# Worked Problems in Binder Design: A Minibinder on a Rieske Domain

Target, a bacterial Rieske domain-containing protein: MTEFVKAASVSELQPGSVKEVRINGRTLAICNVAGKCFALDNQCAHRGGPLGQGILDGENIECPWHGWRFDVKTGAVGKSANVKVVTYEVKIEGSDILVAI

Starting binder, a 93-residue minibinder: AVEIFDADGNLVARADPDSSTLLRIRGLSGSVRIVANGRTLRMPRPPSPSYEAQVRLFRDRRSGDLLVRAIYRNENSDDPNDIPGVEILRLAR

Here is the predicted structure of the unmutated complex.
């Protein structure tokens, strides 16, 4: 059963940034691309590096370990559809960033 | 400060430790040295001139350590594994 759960306050996630959040036993990377927020699994598909500790560069999160770049909309690595991380639906209600778990 | 030297010993780039700036060094014909906090990270010669050295600085939230990550990347490559050199230097705060 999927429901929206508060992941963070909008004030905690500035445009152009990415951060880790822990929700219901999961760790996610959430990011703010010019006012629109996205959520992905935190574990990099390469070797498990923490995406939320990486860098948001345009519409990609770059893993801090080996530089793999994940499209924040699809979770895909580069142009390949074969390797990706799970993404989660996000919505903003008031000052709350909510993620569908 | 993070300082980057080419094979001839020329300073080719510099960044403050808390910068989120991507340092990009193109036109490399030999090895690269990255110097930070008295420590040196060495990158061997890139496989071809199509690769650039990219250096990023990351802060490890748990320890407060600074990670200096240097990779060779060809931005024209579609292969995410086409990163023929990766070096990481961890510096205690």
């Amino acid at each position: 059963m999927t429901e929206f759960v508060k992941a963070a306050s909008v004030s905690e996630l500035q445009p152009g940034s990415v951060k880790e959040v822990r929700i219901n036993g999961r760790t996610l990377a959430i990011c703010n691309v010019a006012g629109k927020c996205f959520a992905l699994d935190n574990q990099c598909a390469h070797r498990g590096g923490p995406l939320g500790q990486g860098i948001l560069d345009g519409e990609n999160i770059e893993c801090p370990w080996h530089g793999w770049r994940f499209d924040v909309k699809t979770g895909a690595v580069g142009k390949s559809a074969n390797v990706k991380v799970v993404t989660y639906e996000v919505k903003i209600e008031g000052s709350d960033i909510l993620v569908a778990i | 400060a993070v300082e980057i030297f080419d094979a001839d010993g020329n300073l080719v780039a510099r960044a403050d430790p808390d910068s989120s700036t991507l340092l990009r060094i193109r036109g490399l014909s030999g090895s690269v040295r990255i110097v930070a906090n008295g420590r040196t990270l060495r990158m061997p010669r890139p496989p071809s001139p199509s690769y650039e050295a990219q250096v990023r600085l990351f802060r490890d939230r748990r320890s407060g350590d600074l990670l200096v990550r240097a990779i060779y990347r060809n931005e024209n490559s579609d292969d995410p594994n086409d990163i023929p050199g990766v070096e990481i230097l961890r510096l205690a705060r």

The binding site on the target combines strand residues E20, I55, E62, C63, G67 and R69 with loop residues N42, G48, G49, P50, Q53, G54, P64, W65, H66 and G78. It therefore offers acidic side chains, a basic one, aromatic rings and exposed backbone. Rieske domains typically hold an iron-sulfur cluster through cysteine and histidine side chains.

On the binder, strands 6, 7 and 8 do most of the work. R56, R69 and R73 all form salt bridges with target E62, while F58, V86 and I88 supply nonpolar contact. Every complex and every binding outcome below is a model's prediction, not a laboratory measurement.

Each variant is compared with the reference, the best design up to that point. The starting binder is the first reference.

## G27R/A70S

Problem: G27 lies in a loop and A70 on strand 7, and neither has a steady contact with the target. One replacement adds a long positive side chain, the other a small hydroxyl. What happens to predicted binding?

Solution: Predicted binding is unchanged, and the reference stays. R27 and S70 find no steady target contact either, which probably explains the neutral result.

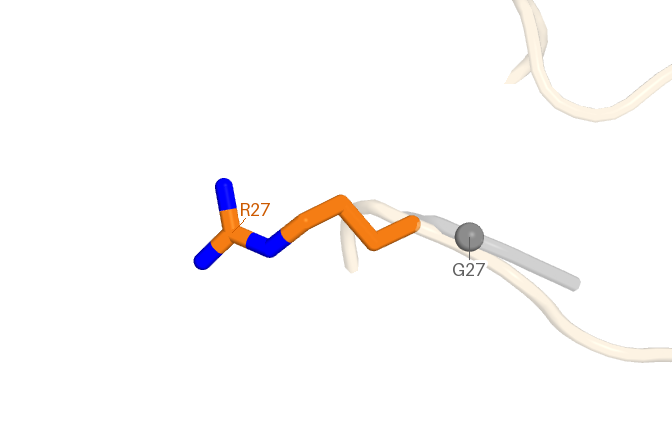
The G27R replacement, with the old side chain in gray and the new one in orange; no target residue, which would be blue, is close enough to be drawn. Each close-up shows one of several predicted models, with close polar atoms joined by dashes; some don't hold up in repeat predictions, and the text doesn't count them.

## D60E

Problem: D60, on strand 6, has no steady contact with the target. Glutamate keeps the negative charge and adds length. Does the extra reach matter?

Solution: It is predicted to be tolerated, with no real change in rank, so the reference stays. E60 makes no steady contact here, and the charge is the same, so little is likely to have changed.

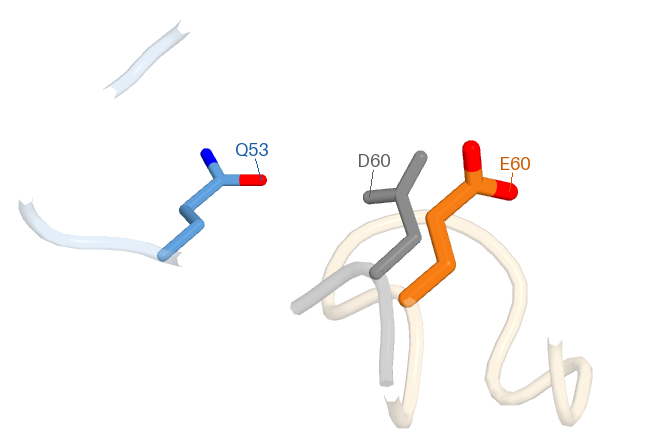
The D60E replacement, with target Q53.

## F58T/R73N

Problem: F58, on strand 6, rests against target G54, I55 and P64. R73, on strand 7, has a salt bridge with target E62 and a side-chain hydrogen bond to the backbone of G67. Threonine and asparagine are smaller, and neither is charged. How does the pair fare?

Solution: The pair is predicted to be severely damaging, and the reference stays. The model gives no trustworthy pose for the variant. The likely cost is lost aromatic surface, lost positive charge or both; this pair cannot separate them.

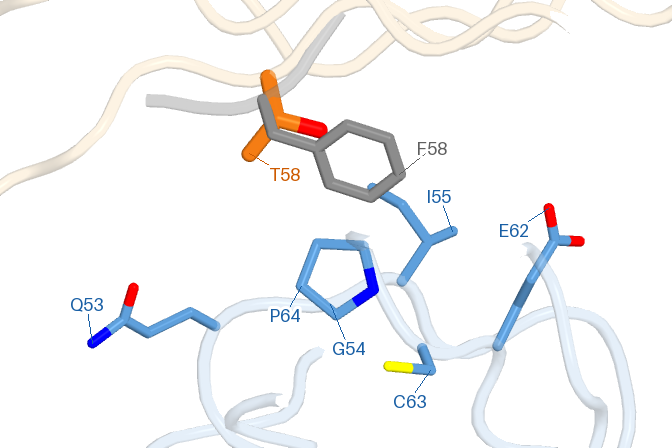
The F58T replacement, with the variant laid onto the earlier pose, near target Q53, G54, I55, E62, C63 and P64.

## R56H/I88Y

Problem: R56, on strand 6, lies along target I55 and E62 and forms salt bridges with D57 and E62. I88, on strand 8, sits against W65. Both replacements are rings. Is the variant superior or inferior?

Solution: It is inferior by the score, and the reference stays. H56 keeps only I55, whereas Y88 still touches W65 and adds a hydrogen bond to its backbone. The pose shifts, bringing binder N81 to target W68 and binder R24 near the like-charged target R69. The lost salt bridges may contribute, but the two edits cannot be judged apart.

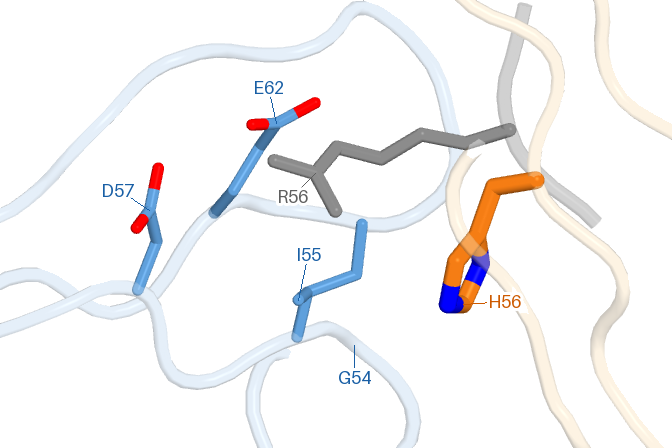
The R56H replacement, with target G54, I55, D57 and E62.

## I4V

Problem: I4, on strand 1, has no steady contact with the target. Valine is slightly smaller and equally nonpolar. Does binding respond?

Solution: Predicted affinity is essentially the same, and the reference is kept. V4 also stays clear of the target, so a mild change away from the interface plausibly has little effect.

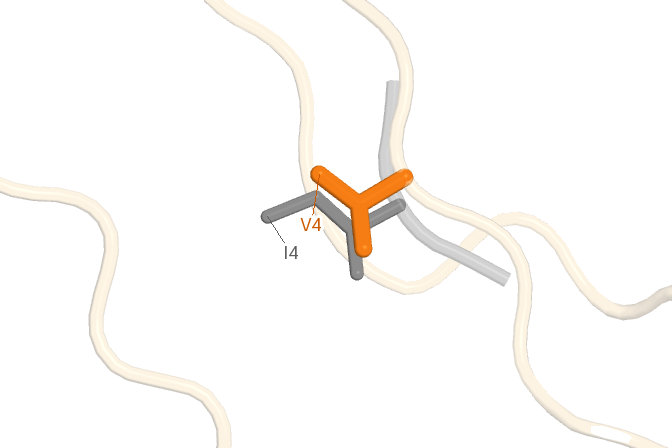
The I4V replacement, with no target residue close enough to be drawn.

## D78E/I83T

Problem: Both residues are in loops at the edge of the site. D78 makes slight contact with target K79, and I83 with H66 and W68. Glutamate preserves charge, while threonine trades nonpolar bulk for a smaller, more polar side chain. Can the edge absorb this?

Solution: Predicted binding is greatly reduced, and the reference stays. No reliable pose emerges. Such light contacts do not explain so large a drop, and the pair does not show which replacement causes it.

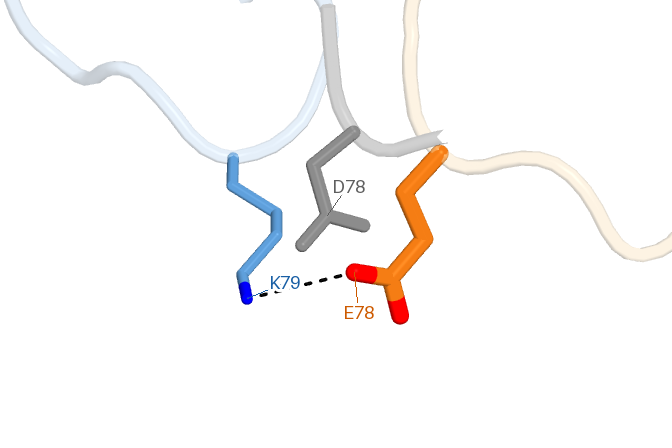
The D78E replacement, with target K79.

## R73K

Problem: R73 bonds to the backbone of target G67 through its side chain, forms a salt bridge with E62 and lies against target R69 despite the like charge. Lysine is also positive. Is charge alone enough?

Solution: Predicted affinity is lower, and the reference stays. K73 keeps the hydrogen bond to G67 but loses the salt bridge with E62. Elsewhere, F58 leaves G54 and E75 loses its salt bridge with target R69. Arginine's larger charged group probably suits this spot better than lysine's.

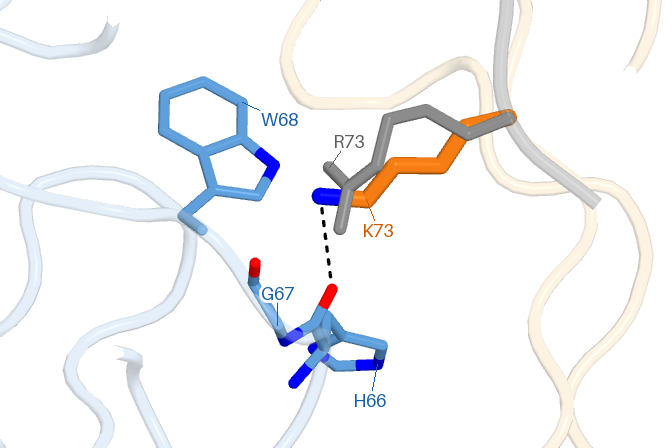
The R73K replacement, with the old binder laid onto the new pose, near target H66, G67 and W68.

## R56F/R69Q

Problem: R56 holds target D57 and E62 through salt bridges and touches I55. Binder R69, on strand 7, pairs with E62, bonds to the backbone of C63 and lies against W65. Phenylalanine and glutamine are both uncharged. What does the score do?

Solution: It falls steeply: the pair is predicted to be very damaging, and the reference stays. The pose is not dependable. Losing R69's positive charge opposite E62 is a plausible factor, though R56F's share is unknown.

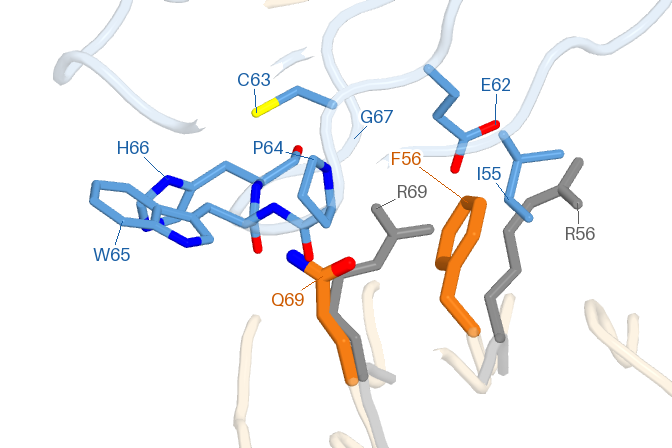
The R69Q and R56F replacements, with the variant laid onto the earlier pose, near target I55, E62, C63, P64, W65, H66 and G67.

## R69T

Problem: Here binder R69 changes alone. The same contacts with target E62, C63 and W65 are at stake, and threonine is short and neutral. How much rests on this one side chain?

Solution: Predicted binding is reduced, and the reference stays. The model is not confident of the pose, so new contacts cannot be read from it. Threonine cannot replace arginine's charge beside E62, which is the likeliest reason.

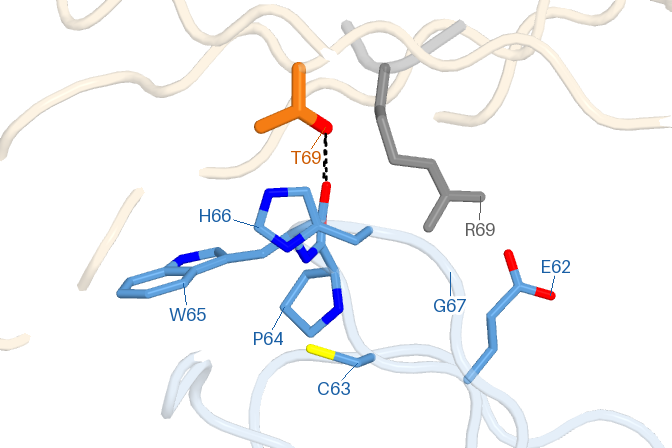
The R69T replacement, with target E62, C63, P64, W65, H66 and G67.

## E75V/I88L

Problem: E75, in a loop, forms a salt bridge with target R69, and I88 lies against W65. Valine removes a charge; leucine rearranges a nonpolar side chain of the same size. What is the combined result?

Solution: The variant is far inferior by the score, and the reference stays. Again there is no pose to trust. Loss of E75's negative charge opposite target R69 is a reasonable suspect, but the pair alone does not prove it.

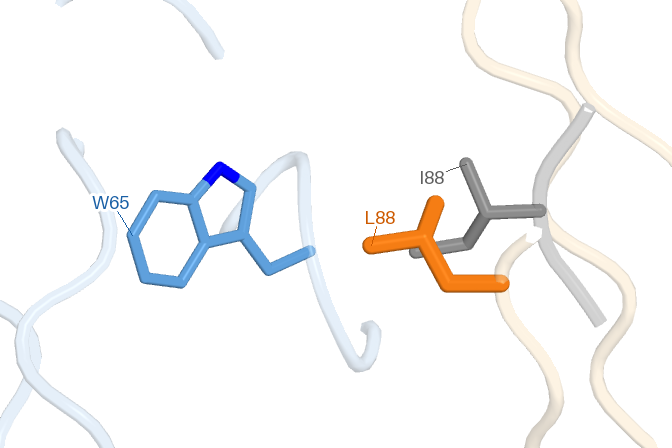
The I88L replacement, with target W65.

## R61D/E75K

Problem: R61, in a loop, lightly touches target E20, and E75 pairs with target R69. Each replacement reverses the charge. What follows?

Solution: Predicted affinity is much lower, and the reference stays. No confident pose survives. Both edits place like charges where opposites had faced each other, so repulsion is a likely cause, with the blame undivided.

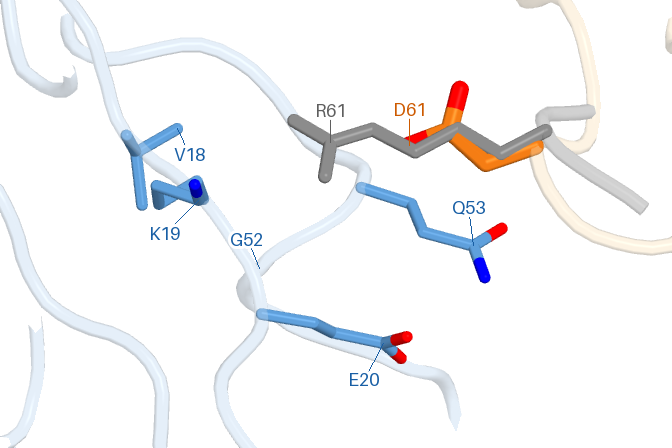
The R61D replacement, with target V18, K19, E20, G52 and Q53.

## R73F

Problem: R73 again has its salt bridge with target E62 and its hydrogen bond to the backbone of G67 at stake. Phenylalanine offers a large ring but no charge. Can bulk stand in?

Solution: The replacement is predicted to be highly damaging, and the reference stays. The modelled pose is unreliable. A nonpolar ring cannot supply the charge that faces E62, which probably outweighs any gain in surface.

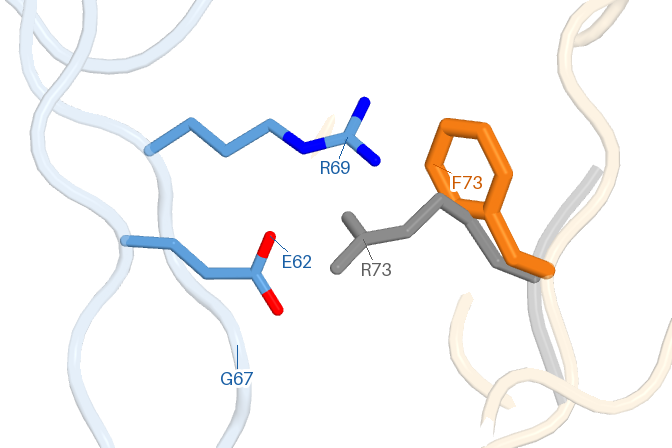
The R73F replacement, with the variant laid onto the earlier pose, near target E62, G67 and R69.

## R73G

Problem: Glycine removes the R73 side chain altogether, along with its means of reaching target E62 and the backbone of G67. How does an empty position compare?

Solution: It is far inferior by the score, and the reference stays. The pose cannot be relied on here either. With the side chain gone, its charge and polar contacts go too, the probable source of the loss.

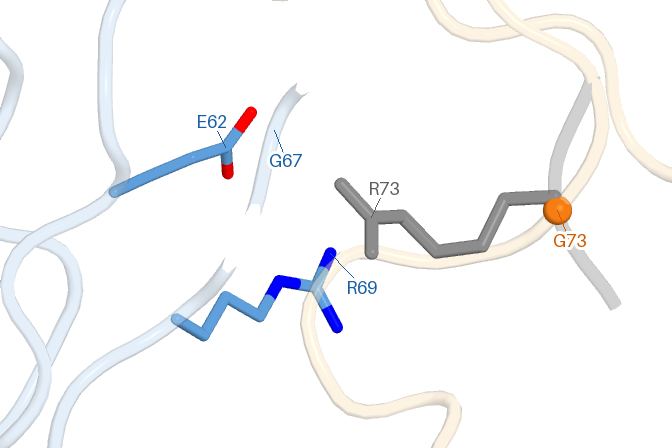
The R73G replacement, with the variant laid onto the earlier pose, near target E62, G67 and R69.

## D78W

Problem: D78 makes slight contact with target K79. Tryptophan exchanges a small negative side chain for a large aromatic one. Does more surface help?

Solution: Predicted binding is reduced, and the reference stays. W78 does lie against K79, and I83 gains contact with G67, so the contacts do not explain the result. The lost negative charge near a lysine may matter.

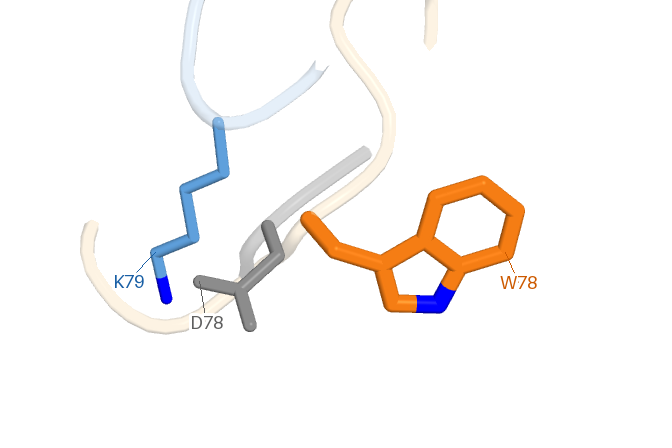
The D78W replacement, with target K79.

## V86S

Problem: V86, on strand 8, rests against target H66. Serine is slightly smaller and polar. Is the nonpolar contact essential?

Solution: Apparently not: the change is predicted to be tolerated, with rank about level, and the reference stays. S86 only grazes W65 and H66, which suggests that V86's contact contributes little.

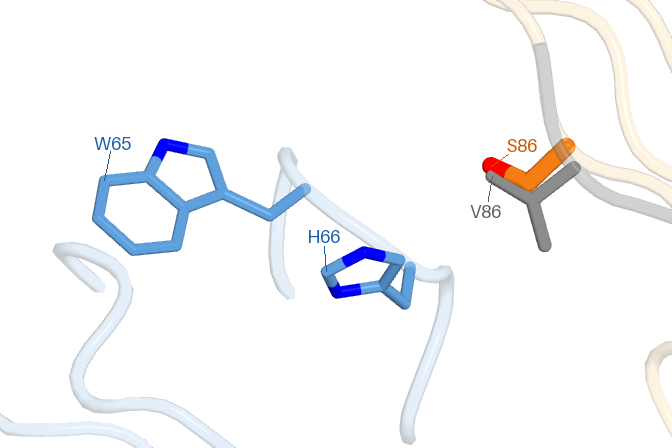
The V86S replacement, with target W65 and H66.

## I88L

Problem: I88 lies against target W65. Here leucine comes without a partner edit, keeping size and nonpolar character but changing the branching. What is its effect alone?

Solution: It is predicted to be advantageous, and the variant with L88 becomes the new reference. The contacts do not explain why: L88 only lightly touches P64 and W65, and R56 rests less closely on E62. The result does suggest that E75V was the harmful part of the earlier E75V/I88L pair.

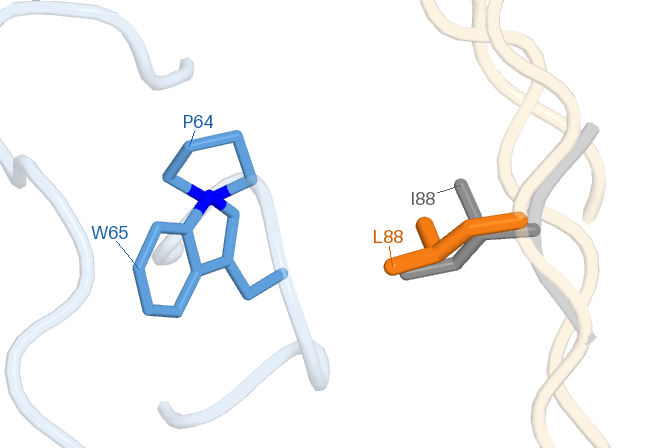
The I88L replacement, with target P64 and W65.

## N10R/D60E

Problem: In the L88 reference, N10 is a loop residue without steady target contact, and D60 now slightly touches target Q53. Arginine adds charge; glutamate adds reach. Where does the pair land?

Solution: Predicted affinity is lower, and the L88 reference stays. R10 still finds no steady contact. E60 gains a hydrogen bond to W65, while P80 moves from V77 to target R69 and D78 leaves K79. The new bond evidently does not guarantee a better score.

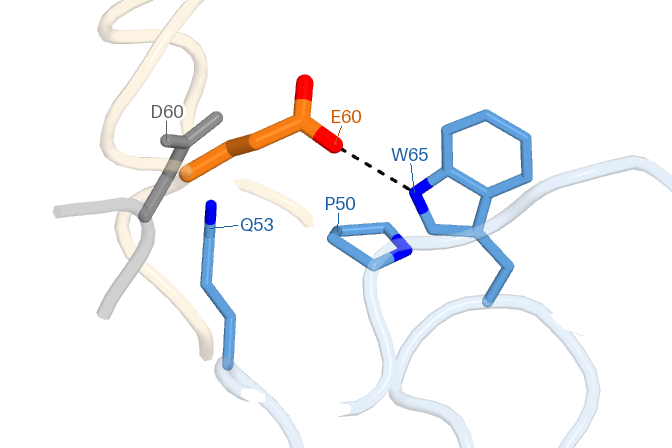
The D60E replacement, with target P50, Q53 and W65.

## D60E with L88

Problem: D60E now stands alone in the L88 reference, where D60 slightly touches target Q53. Does it behave as it did in the starting binder?

Solution: No, it is now inferior by the score, and the L88 reference stays. E60 again bonds to W65, and R61 gains a salt bridge with E20, yet F58 loses G54 and D78 loses K79. Those losses may outweigh the gains, though the contacts do not settle it.

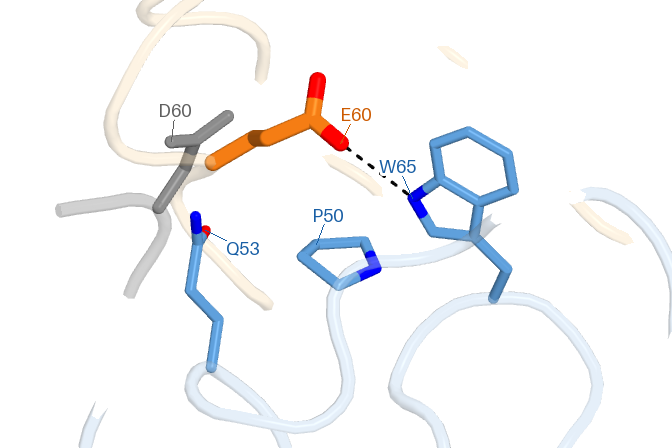
The D60E replacement in the L88 reference, with target P50, Q53 and W65.

## R56H/D60E

Problem: In the L88 reference, R56 touches target I55 and keeps a salt bridge with E62, while D60 slightly touches Q53. Histidine is shorter and far less often charged. How does it combine with glutamate?

Solution: Predicted binding is greatly improved, and this variant becomes the reference. H56 lies against G54 and I55, and E60 bonds to W65. The pose shifts: L22 reaches I55, F58 moves from G54 and I55 to Q53, and R59's backbone bonds to Q53, while E75 loses its salt bridge. Since D60E alone is inferior, R56H makes the difference alongside E60, perhaps because its smaller ring fits closely here.

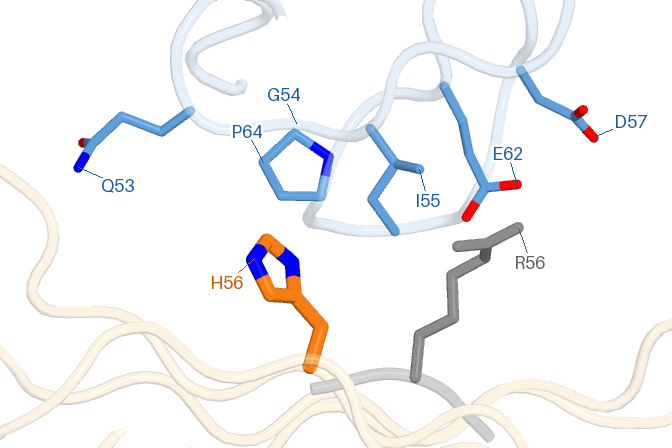
The R56H replacement, with target Q53, G54, I55, D57, E62 and P64.

## The final design

The best design overall carries I88L, R56H and D60E, and is predicted to bind far better than the starting binder.

Final binder: AVEIFDADGNLVARADPDSSTLLRIRGLSGSVRIVANGRTLRMPRPPSPSYEAQVHLFRERRSGDLLVRAIYRNENSDDPNDIPGVELLRLAR

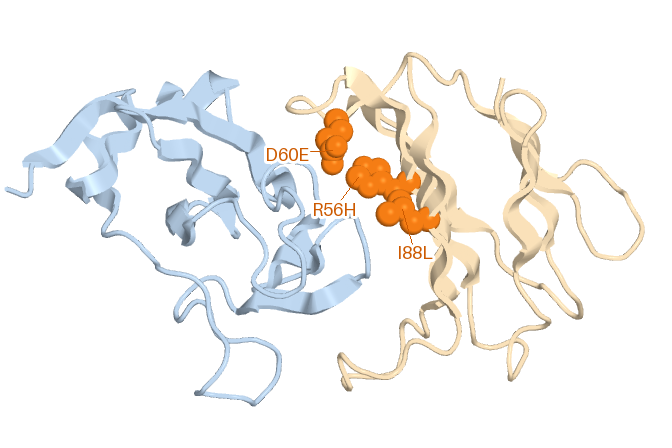
The whole final complex, with the target in pale blue, the binder in pale orange and the side chains that differ from the start as orange spheres.

## What this target wants from a binder

The predictions favor arginine at binder positions 69 and 73. Both form salt bridges with target E62 and reach target backbone, at C63 and G67 respectively. Every replacement tried at either position accompanies a loss, and even lysine at 73 falls short.

Beside G54 and I55, histidine at 56 is favored together with E60 and L88. It was not tested alone, and with Y88 it ranked lower. E60 is no safe gain by itself: it was neutral at first, then unfavorable once L88 was present. Near W65, a nonpolar leucine at 88 is favored. An aromatic F58 appears useful against Q53 and P64, though its only test included a change at R73.

Avoid reversing charge at 61 and 75 together, and be wary of neutralizing E75, even though its salt bridge is absent from the final model. At 78, tryptophan is unfavorable. Position 86 is more forgiving, as are distant positions such as 4.